# Fitting an antibody to a Pseudomonas carbon storage regulator

An extended strand offers a binder backbone hydrogen bonds, but little shelter from water. On the carbon storage regulator from Pseudomonas, the site combined such a strand with an exposed chain terminus and a mixture of greasy and charged side chains. An antibody Fv had to accommodate all of these at once. Every structure and binding outcome here was predicted by computation, and none was measured.

Target: MGYLVLSRRPGETVHLTIAPGTDPERLLRQLRDGISITLIDSTGHAARIAIDAPPAVTIMRGELVTDSCVC

Starting Fv: VH: EVHLVESGGGLVQPGRSLRLSCAASGFNLEYNSVHWVRQAPGKGLEWVSDINVIRGKIGYADSVKGRFTVSRDNAKNSLYLQMNSLRGEDTAIYYCAKQEYIEDVRNSSVLDVWGQGTTVTVSS VL: DIQMTQSPILLSASVGDRVTITCRASQSNLAPVNWYQQRTNGSPRLLIYADSNLYSGVPSRFSGSGSGTDFTLTINSLQPDDEADYYCQQSSGSGTVTFGAGTRLEIK

Computed backbone of the complex, before any changes:
Amino acid sequence: MGYLVLSRRPGETVHLTIAPGTDPERLLRQLRDGISITLIDSTGHAARIAIDAPPAVTIMRGELVTDSCVC
Amino acid sequence: EVHLVESGGGLVQPGRSLRLSCAASGFNLEYNSVHWVRQAPGKGLEWVSDINVIRGKIGYADSVKGRFTVSRDNAKNSLYLQMNSLRGEDTAIYYCAKQEYIEDVRNSSVLDVWGQGTTVTVSS
Amino acid sequence: DIQMTQSPILLSASVGDRVTITCRASQSNLAPVNWYQQRTNGSPRLLIYADSNLYSGVPSRFSGSGSGTDFTLTINSLQPDDEADYYCQQSSGSGTVTFGAGTRLEIK
Repeated sequence: MGYLVLSRRPGETVHLTIAPGTDPERLLRQLRDGISITLIDSTGHAARIAIDAPPAVTIMRGELVTDSCVC
Repeated sequence: EVHLVESGGGLVQPGRSLRLSCAASGFNLEYNSVHWVRQAPGKGLEWVSDINVIRGKIGYADSVKGRFTVSRDNAKNSLYLQMNSLRGEDTAIYYCAKQEYIEDVRNSSVLDVWGQGTTVTVSS
Repeated sequence: DIQMTQSPILLSASVGDRVTITCRASQSNLAPVNWYQQRTNGSPRLLIYADSNLYSGVPSRFSGSGSGTDFTLTINSLQPDDEADYYCQQSSGSGTVTFGAGTRLEIK
């Protein structure tokens, strides 16, 4: 379990995915505590947020996820 | 200017209780994680507990679980450590320390501002 | 549980020397390492955060590095004021915080 701090502007996203090979039963147990998103502060046109999630949950700035579909 | 001031230390007999205070200024304790860290005479630093606003939880070291309780008073901007069933090994200087939020670094518990400490002596 | 093994326990060096303090984590995890200085009768002071970042107001002769389980604090051109105890620190994914046992740096 761990958290990551990011800055986000209006319209920007955070993308959450599950790492391949994750044990589903262990992940479900960890998710019973939930995923928490905390607004830390807001200055100017951006906000700092903290996302607390299981290690198997990948936390990524939305603009770093390609728009093109690989399928 | 960010400051932390610990108080409430003293000499106490084993099995008794003591309450420590950590007064914060220059930041809002309601929205910031703060830790208790202790140091026995001639020994290293030992983490005791935190109040983690991101997780919405209070954490304790195994050595103090069930005996120590952290609480806060947002109106006084103060953190408290209630220490019950004190033992000789609880003798230490007790510091409070503010956590800083570092972007893009997962699980970084960076303690950037420390108080001066308050001394607890547990002796017969 | 993370355990942090610091070495050496005691280091003696002269002004102007370059010294290195190492910290080994018991797990190859992704948590970064922070470094603190504590002078005699003083409170701990943050020096290096997230492995290699110099904290504001800390002299540039201090540097940090490391990866995996092995982390180092380096002091270039040792000064008399650098006589202190030094601690590495890491946090677990569960939120617990662990310090190394410390390194005492003495100036000859």

Numbering is sequential along each chain. H: and L: mark the antibody's heavy and light chains, and unprefixed residues belong to the target.

In the starting model, CDR-H3 lay along the N-terminal strand, pairing its backbone with Tyr3 and Val5. H:Glu103 and H:Asp104 formed salt bridges with Arg61, and H:Arg55 of CDR-H2 formed one with Asp52. Each mutant was built from the best design so far, the incumbent, and compared with it.

## 1. L:G93K and L:S94R

L:G93K and L:S94R rendered the binder neither more nor less potent in prediction. In CDR-L3, L:Lys93 made a backbone hydrogen bond with Met1, which L:Arg94, like the serine, only grazed. H:Asn107 lost its backbone pairing with Tyr3, perhaps offsetting the gain. The starting design remained the incumbent.

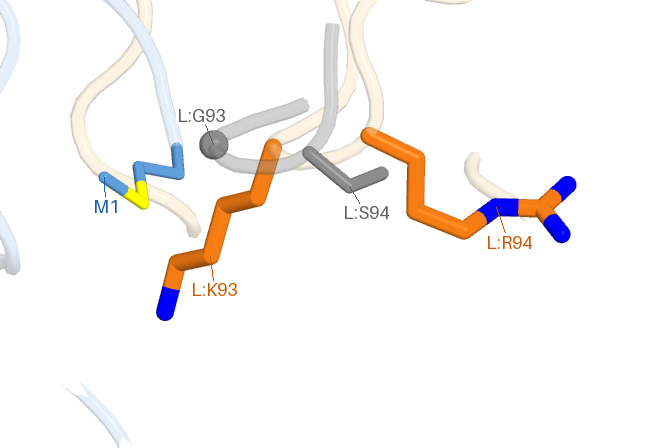
L:G93K and L:S94R near Met1, with old side chains gray, new ones orange and target residues blue. These views use one predicted model apiece and draw its polar contacts as dashes; the text counts only contacts that most of the models share.

## 2. H:Y101F and L:G93D

With H:Y101F and L:G93D, the binder was predicted to hold the target about as tightly. In CDR-H3, H:Phe101 kept the tyrosine's contacts with Val5 and Ile40, suggesting that the hydroxyl was dispensable, and its backbone bonded to Arg48. L:Asp93 merely brushed Met1. Neither mutation was retained.

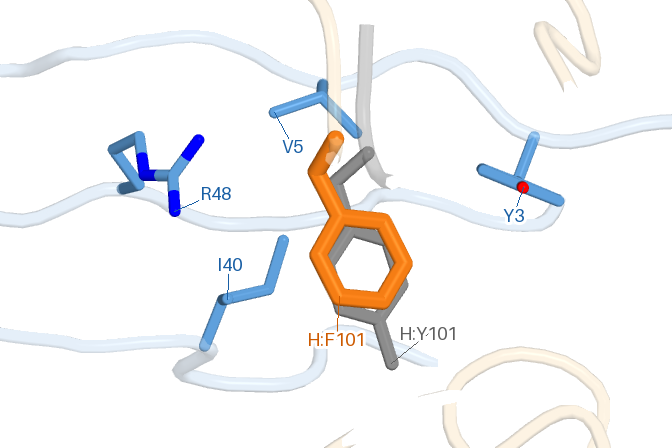
H:Y101F beside Tyr3, Val5, Ile40 and Arg48.

## 3. H:N107H and L:G93F

Versus the incumbent, the H:N107H and L:G93F mutant was predicted to bind about equally well. H:His107 stayed against Gly2 but gave up the asparagine's hydrogen bonds to Met1 and Tyr3. L:Phe93 bonded to the Met1 backbone and rested on Pro55, possibly in compensation. The incumbent stood.

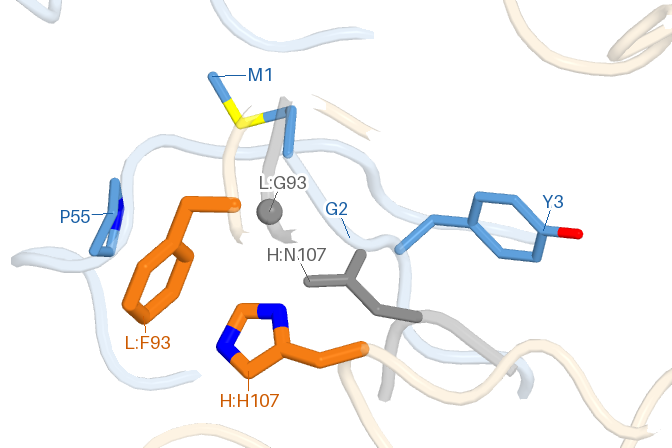
H:N107H and L:G93F with Met1, Gly2, Tyr3 and Pro55.

## 4. H:E103W and H:D104L

The predicted effect of H:E103W and H:D104L was greatly reduced engagement. Both acids had paired with Arg61, and H:Glu103 had also bonded to Ser7. The mutant could not be placed reliably, but neither hydrophobic replacement could balance an arginine's charge, a plausible cause. Both were discarded.

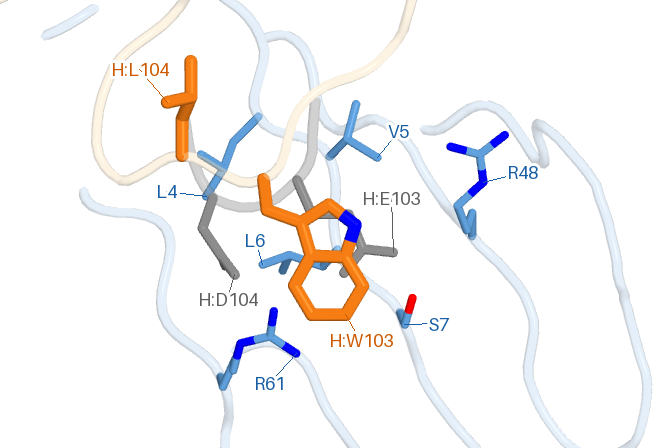
H:E103W and H:D104L laid onto the earlier pose, near Val5, Ser7, Arg48 and Arg61.

## 5. H:V53I and L:L30D

H:V53I and L:L30D rendered the binder more potent in the model. Neither position had made steady contact. Now H:Ile53 of CDR-H2 just reached Thr38, while L:Asp30 of CDR-L1 still made none. Elsewhere, H:Glu100 gained a salt bridge with Arg48, and H:Arg106 lost bonds to Ala53 and Pro54. The mutated residues' own contacts did not explain the gain. This mutant became the incumbent.

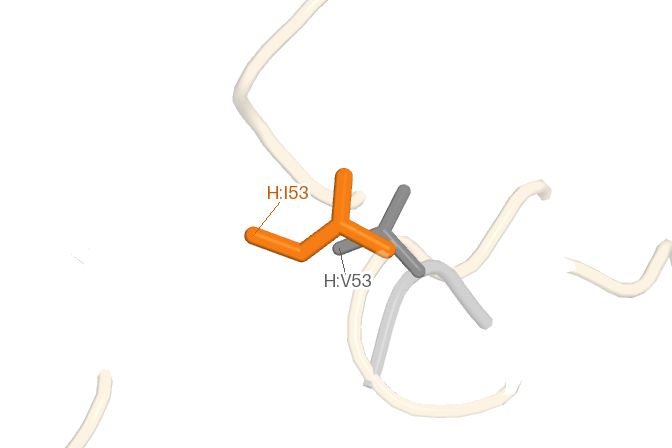
H:V53I, with no target residue close enough to be drawn.

## 6. H:Y101F and H:N107V

With H:Y101F and H:N107V, predicted binding tightened. H:Phe101 kept Ile40 and the backbone bond to Arg48 but left Val5. H:Val107 preserved backbone pairing with Tyr3 and replaced the asparagine's side-chain hydrogen bond with nonpolar contact there. H:Glu103 took over the Arg48 salt bridge from H:Glu100. Valine favors extended strands, which may have helped, although neither mutation was tested alone. Both were carried forward.

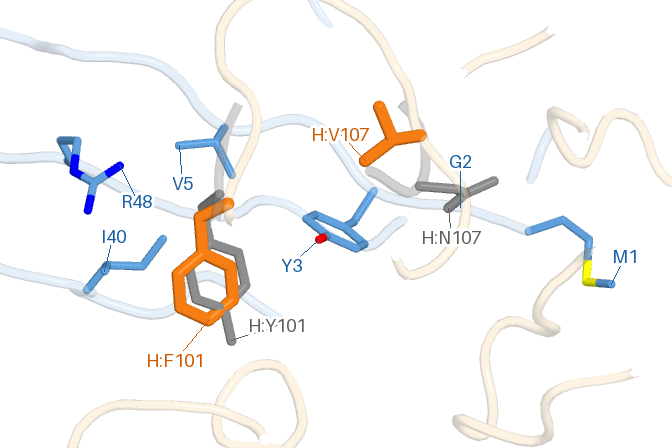
H:Y101F and H:N107V among Gly2, Tyr3, Val5, Ile40 and Arg48.

## 7. H:E100L and L:D30V

Against the new incumbent, the H:E100L and L:D30V mutant was the weaker predicted binder. H:Leu100 gained a backbone bond to Tyr3, which the glutamate had only skimmed. However, L:Val30 loosened the contact that the aspartate had by then made with Pro55, and H:Phe101 lost its bond to Arg48. Removing acids near an arginine-rich surface may also have been costly. Both were dropped.

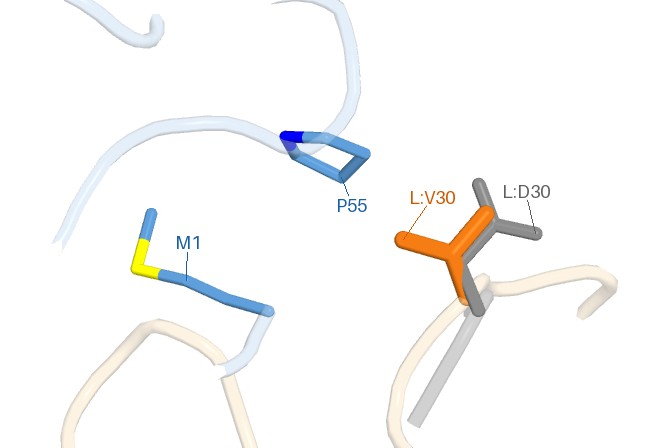
L:D30V near Met1 and Pro55.

## 8. H:R55F and H:V107N

Predicted engagement declined with H:R55F and H:V107N. H:Phe55 lay against Tyr3 and Asp52 but could not reproduce the arginine's salt bridge. H:Asn107 recovered its side-chain hydrogen bond at the expense of valine's packing against Tyr3. Either exchange could have been responsible, and the incumbent stayed.

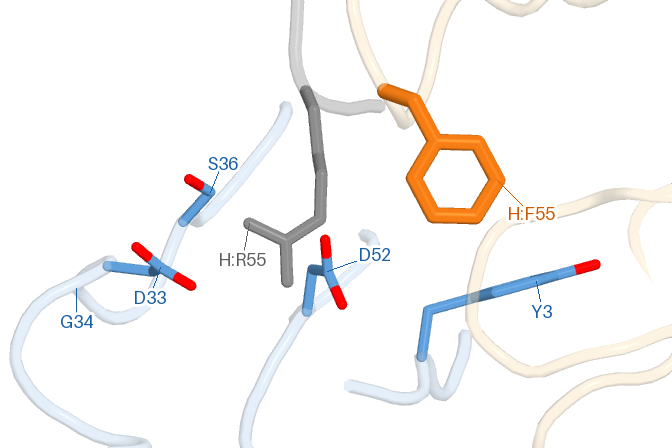
H:R55F near Tyr3, Ser36 and Asp52.

## 9. H:V105N and H:V107I

H:V105N and H:V107I rendered the binder far less potent in prediction. H:Val105 had only lightly touched Tyr3 and Leu4, whereas H:Val107 had paired with the strand. No dependable arrangement emerged for the mutant, leaving disturbed loop shape or crowding as conjectures. Neither mutation was kept.

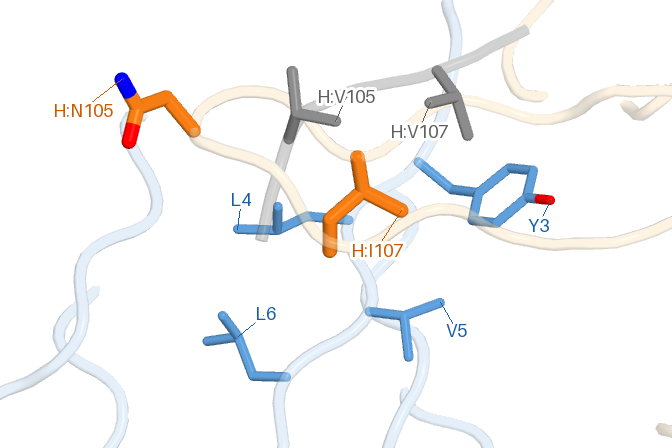
H:V105N and H:V107I laid onto the earlier pose, alongside Tyr3, Leu4, Val5 and Leu6.

## 10. H:F101Y and H:I102N

With H:F101Y and H:I102N, the modelled binder held much less tightly. H:Tyr101 shifted to Val5, losing Ile40 and the Arg48 bond, while H:Asn102, like the isoleucine, scarcely met Val5. Since earlier incumbents had carried H:Tyr101, suspicion fell on a structural role for H:Ile102, though this was not isolated. The mutant was set aside.

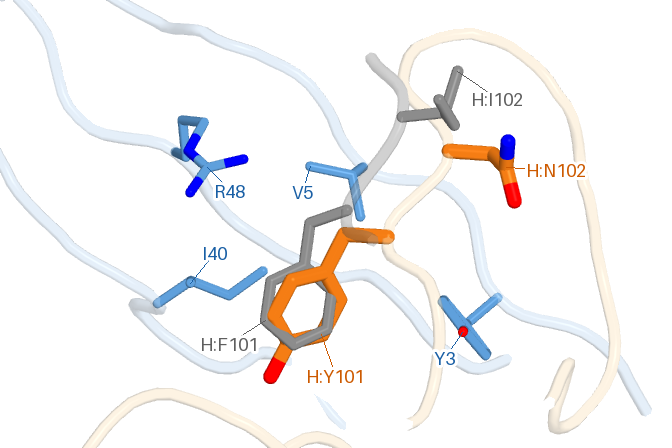
H:F101Y and H:I102N near Tyr3, Val5, Ile40 and Arg48.

## 11. H:D104L and H:V107I

Versus the incumbent, the H:D104L and H:V107I mutant was predicted to be much the weaker binder. H:Leu104 kept its backbone pairing with Val5 but met Arg61 without a countercharge. H:Ile107 lost both pairing and packing with Tyr3, suggesting a poor fit. Each mutation had already appeared in a sharply weakened prediction, never alone. The incumbent was unchanged.

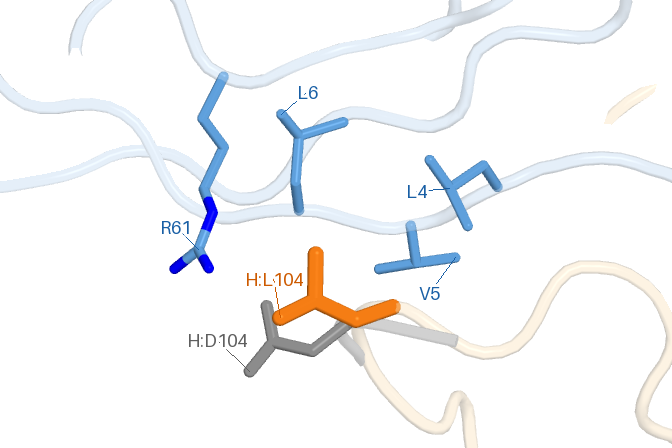
H:D104L beside Leu4, Val5, Leu6 and Arg61.

## 12. H:I53T and H:S108D

The computed effect of H:I53T and H:S108D was reduced engagement. In the incumbent, H:Ile53 had settled against Ile40, but the smaller, polar threonine only grazed Thr38. H:Asp108 sat closer to Gly2 and Tyr3 than the serine had, yet gained no salt bridge. Lost hydrophobic contact and an unpaired charge were both plausible costs. Neither mutation was adopted.

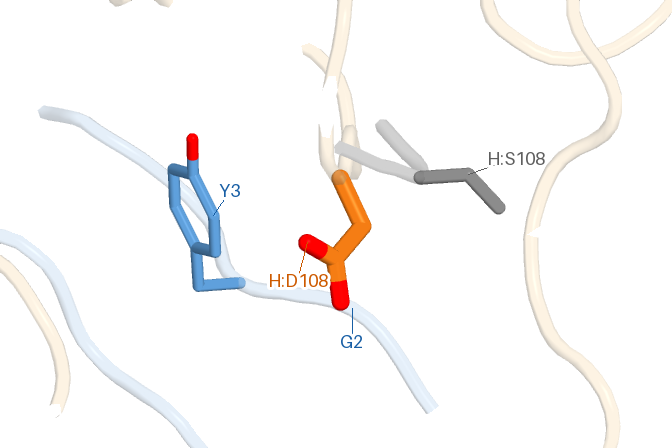
H:S108D next to Gly2 and Tyr3.

## 13. H:F101G and H:R106A

H:F101G and H:R106A left the binder far less potent in the model, with no trustworthy placement. H:Phe101 had covered Ile40, and H:Arg106 had lain along Gly2 and Tyr3 while bonding to the backbones of Met1 and Ala53. Truncating both probably removed support on either side of the strand. Both were rejected.

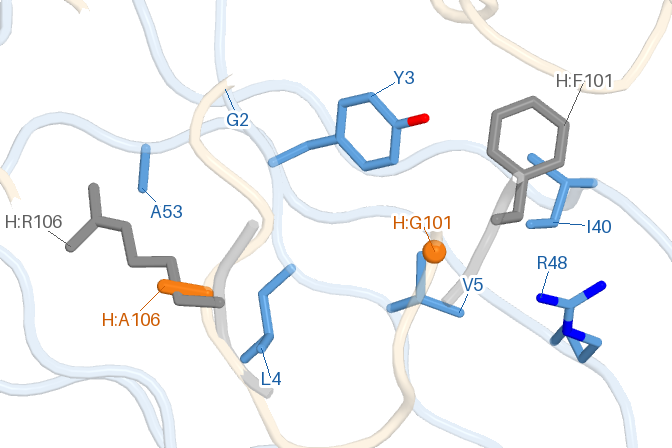
H:F101G and H:R106A with Gly2, Tyr3, Ile40, Arg48 and Ala53.

## 14. H:S109H and L:A31Y

With H:S109H and L:A31Y, the binder was predicted to hold more tightly. The small original residues had hardly reached the target. H:His109 of CDR-H3 now pressed against Met1, and L:Tyr31 of CDR-L1 covered Met1, Gly2 and Pro55. H:Asn52 and H:Ile54 also closed on Met1, although H:Arg106 lost its bond there. Enclosing the exposed methionine probably accounted for the pair's gain. This mutant became the incumbent.

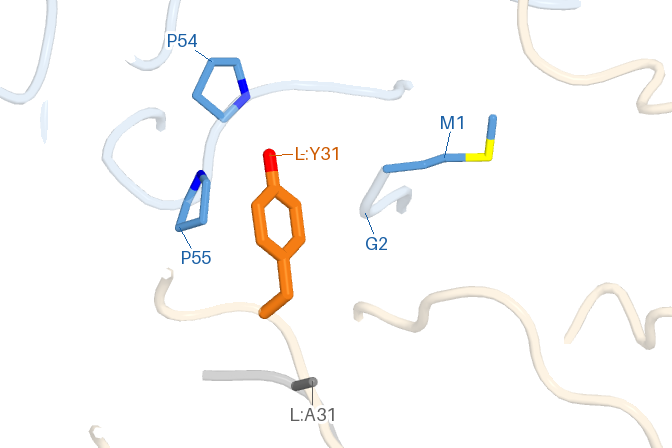
L:A31Y beside Met1, Gly2, Pro54 and Pro55.

## 15. H:I54Y and H:E103F

Versus that incumbent, the H:I54Y and H:E103F mutant was a far weaker predicted binder. H:Ile54 of CDR-H2 had fitted among Met1, Tyr3 and Asp52, and H:Glu103 had contacted Val5 and paired with Arg48. The mutant's position was uncertain, so crowding by tyrosine and loss of the salt bridge remained inferences. Neither mutation was kept.

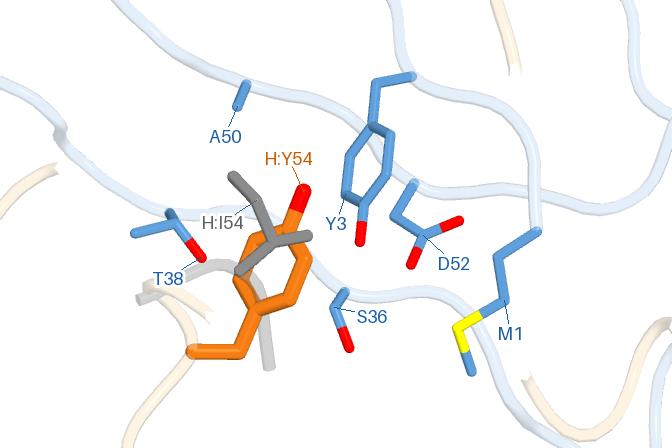
H:I54Y laid out with Met1, Tyr3, Thr38, Ala50 and Asp52.

## What the target asked of a binder

The best design was mutant 14, carrying H:V53I, H:Y101F, H:N107V, H:S109H, L:L30D and L:A31Y. It was predicted to bind far better than the start, with moderate confidence in its interface.

Final Fv: VH: EVHLVESGGGLVQPGRSLRLSCAASGFNLEYNSVHWVRQAPGKGLEWVSDINIIRGKIGYADSVKGRFTVSRDNAKNSLYLQMNSLRGEDTAIYYCAKQEFIEDVRVSHVLDVWGQGTTVTVSS VL: DIQMTQSPILLSASVGDRVTITCRASQSNDYPVNWYQQRTNGSPRLLIYADSNLYSGVPSRFSGSGSGTDFTLTINSLQPDDEADYYCQQSSGSGTVTFGAGTRLEIK

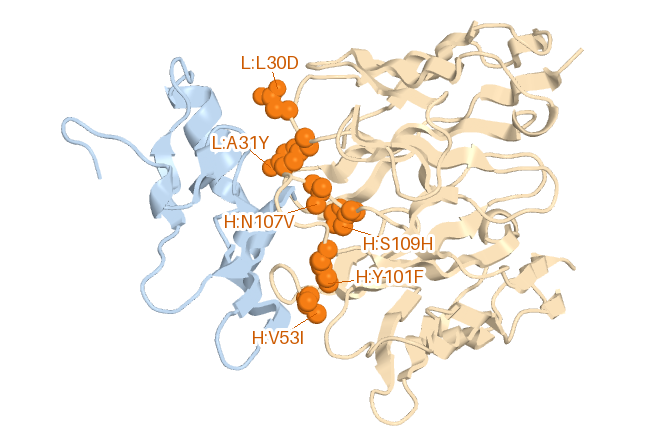
The final complex, with the target pale blue, the binder pale orange and side chains that differ from the start as orange spheres.

Because mutations came in pairs, individual preferences remained inferences. The predictions favored a CDR-H3 that paired with the target strand through H:Asp104 and a compact H:Val107, with an aromatic ring at H:101 against Tyr3 and Ile40. They also favored aliphatic residues at H:53 and H:54, and rings at H:109 and L:31 enclosing Met1.

Around this core, the favored design matched charges: H:Glu103 with Arg48, H:Asp104 with Arg61, H:Arg55 with Asp52 and L:Asp30 with Arg26. The long H:Arg106 supplied hydrogen bonds to the backbone of Ala53, Pro54 and Val57. L:93 tolerated varied side chains without evident gain.

The predictions argued against replacing the paired charges with hydrophobes, truncating H:Phe101 and H:Arg106 together, placing isoleucine at H:107, or putting asparagine at H:102 or H:105, however slight their direct contacts.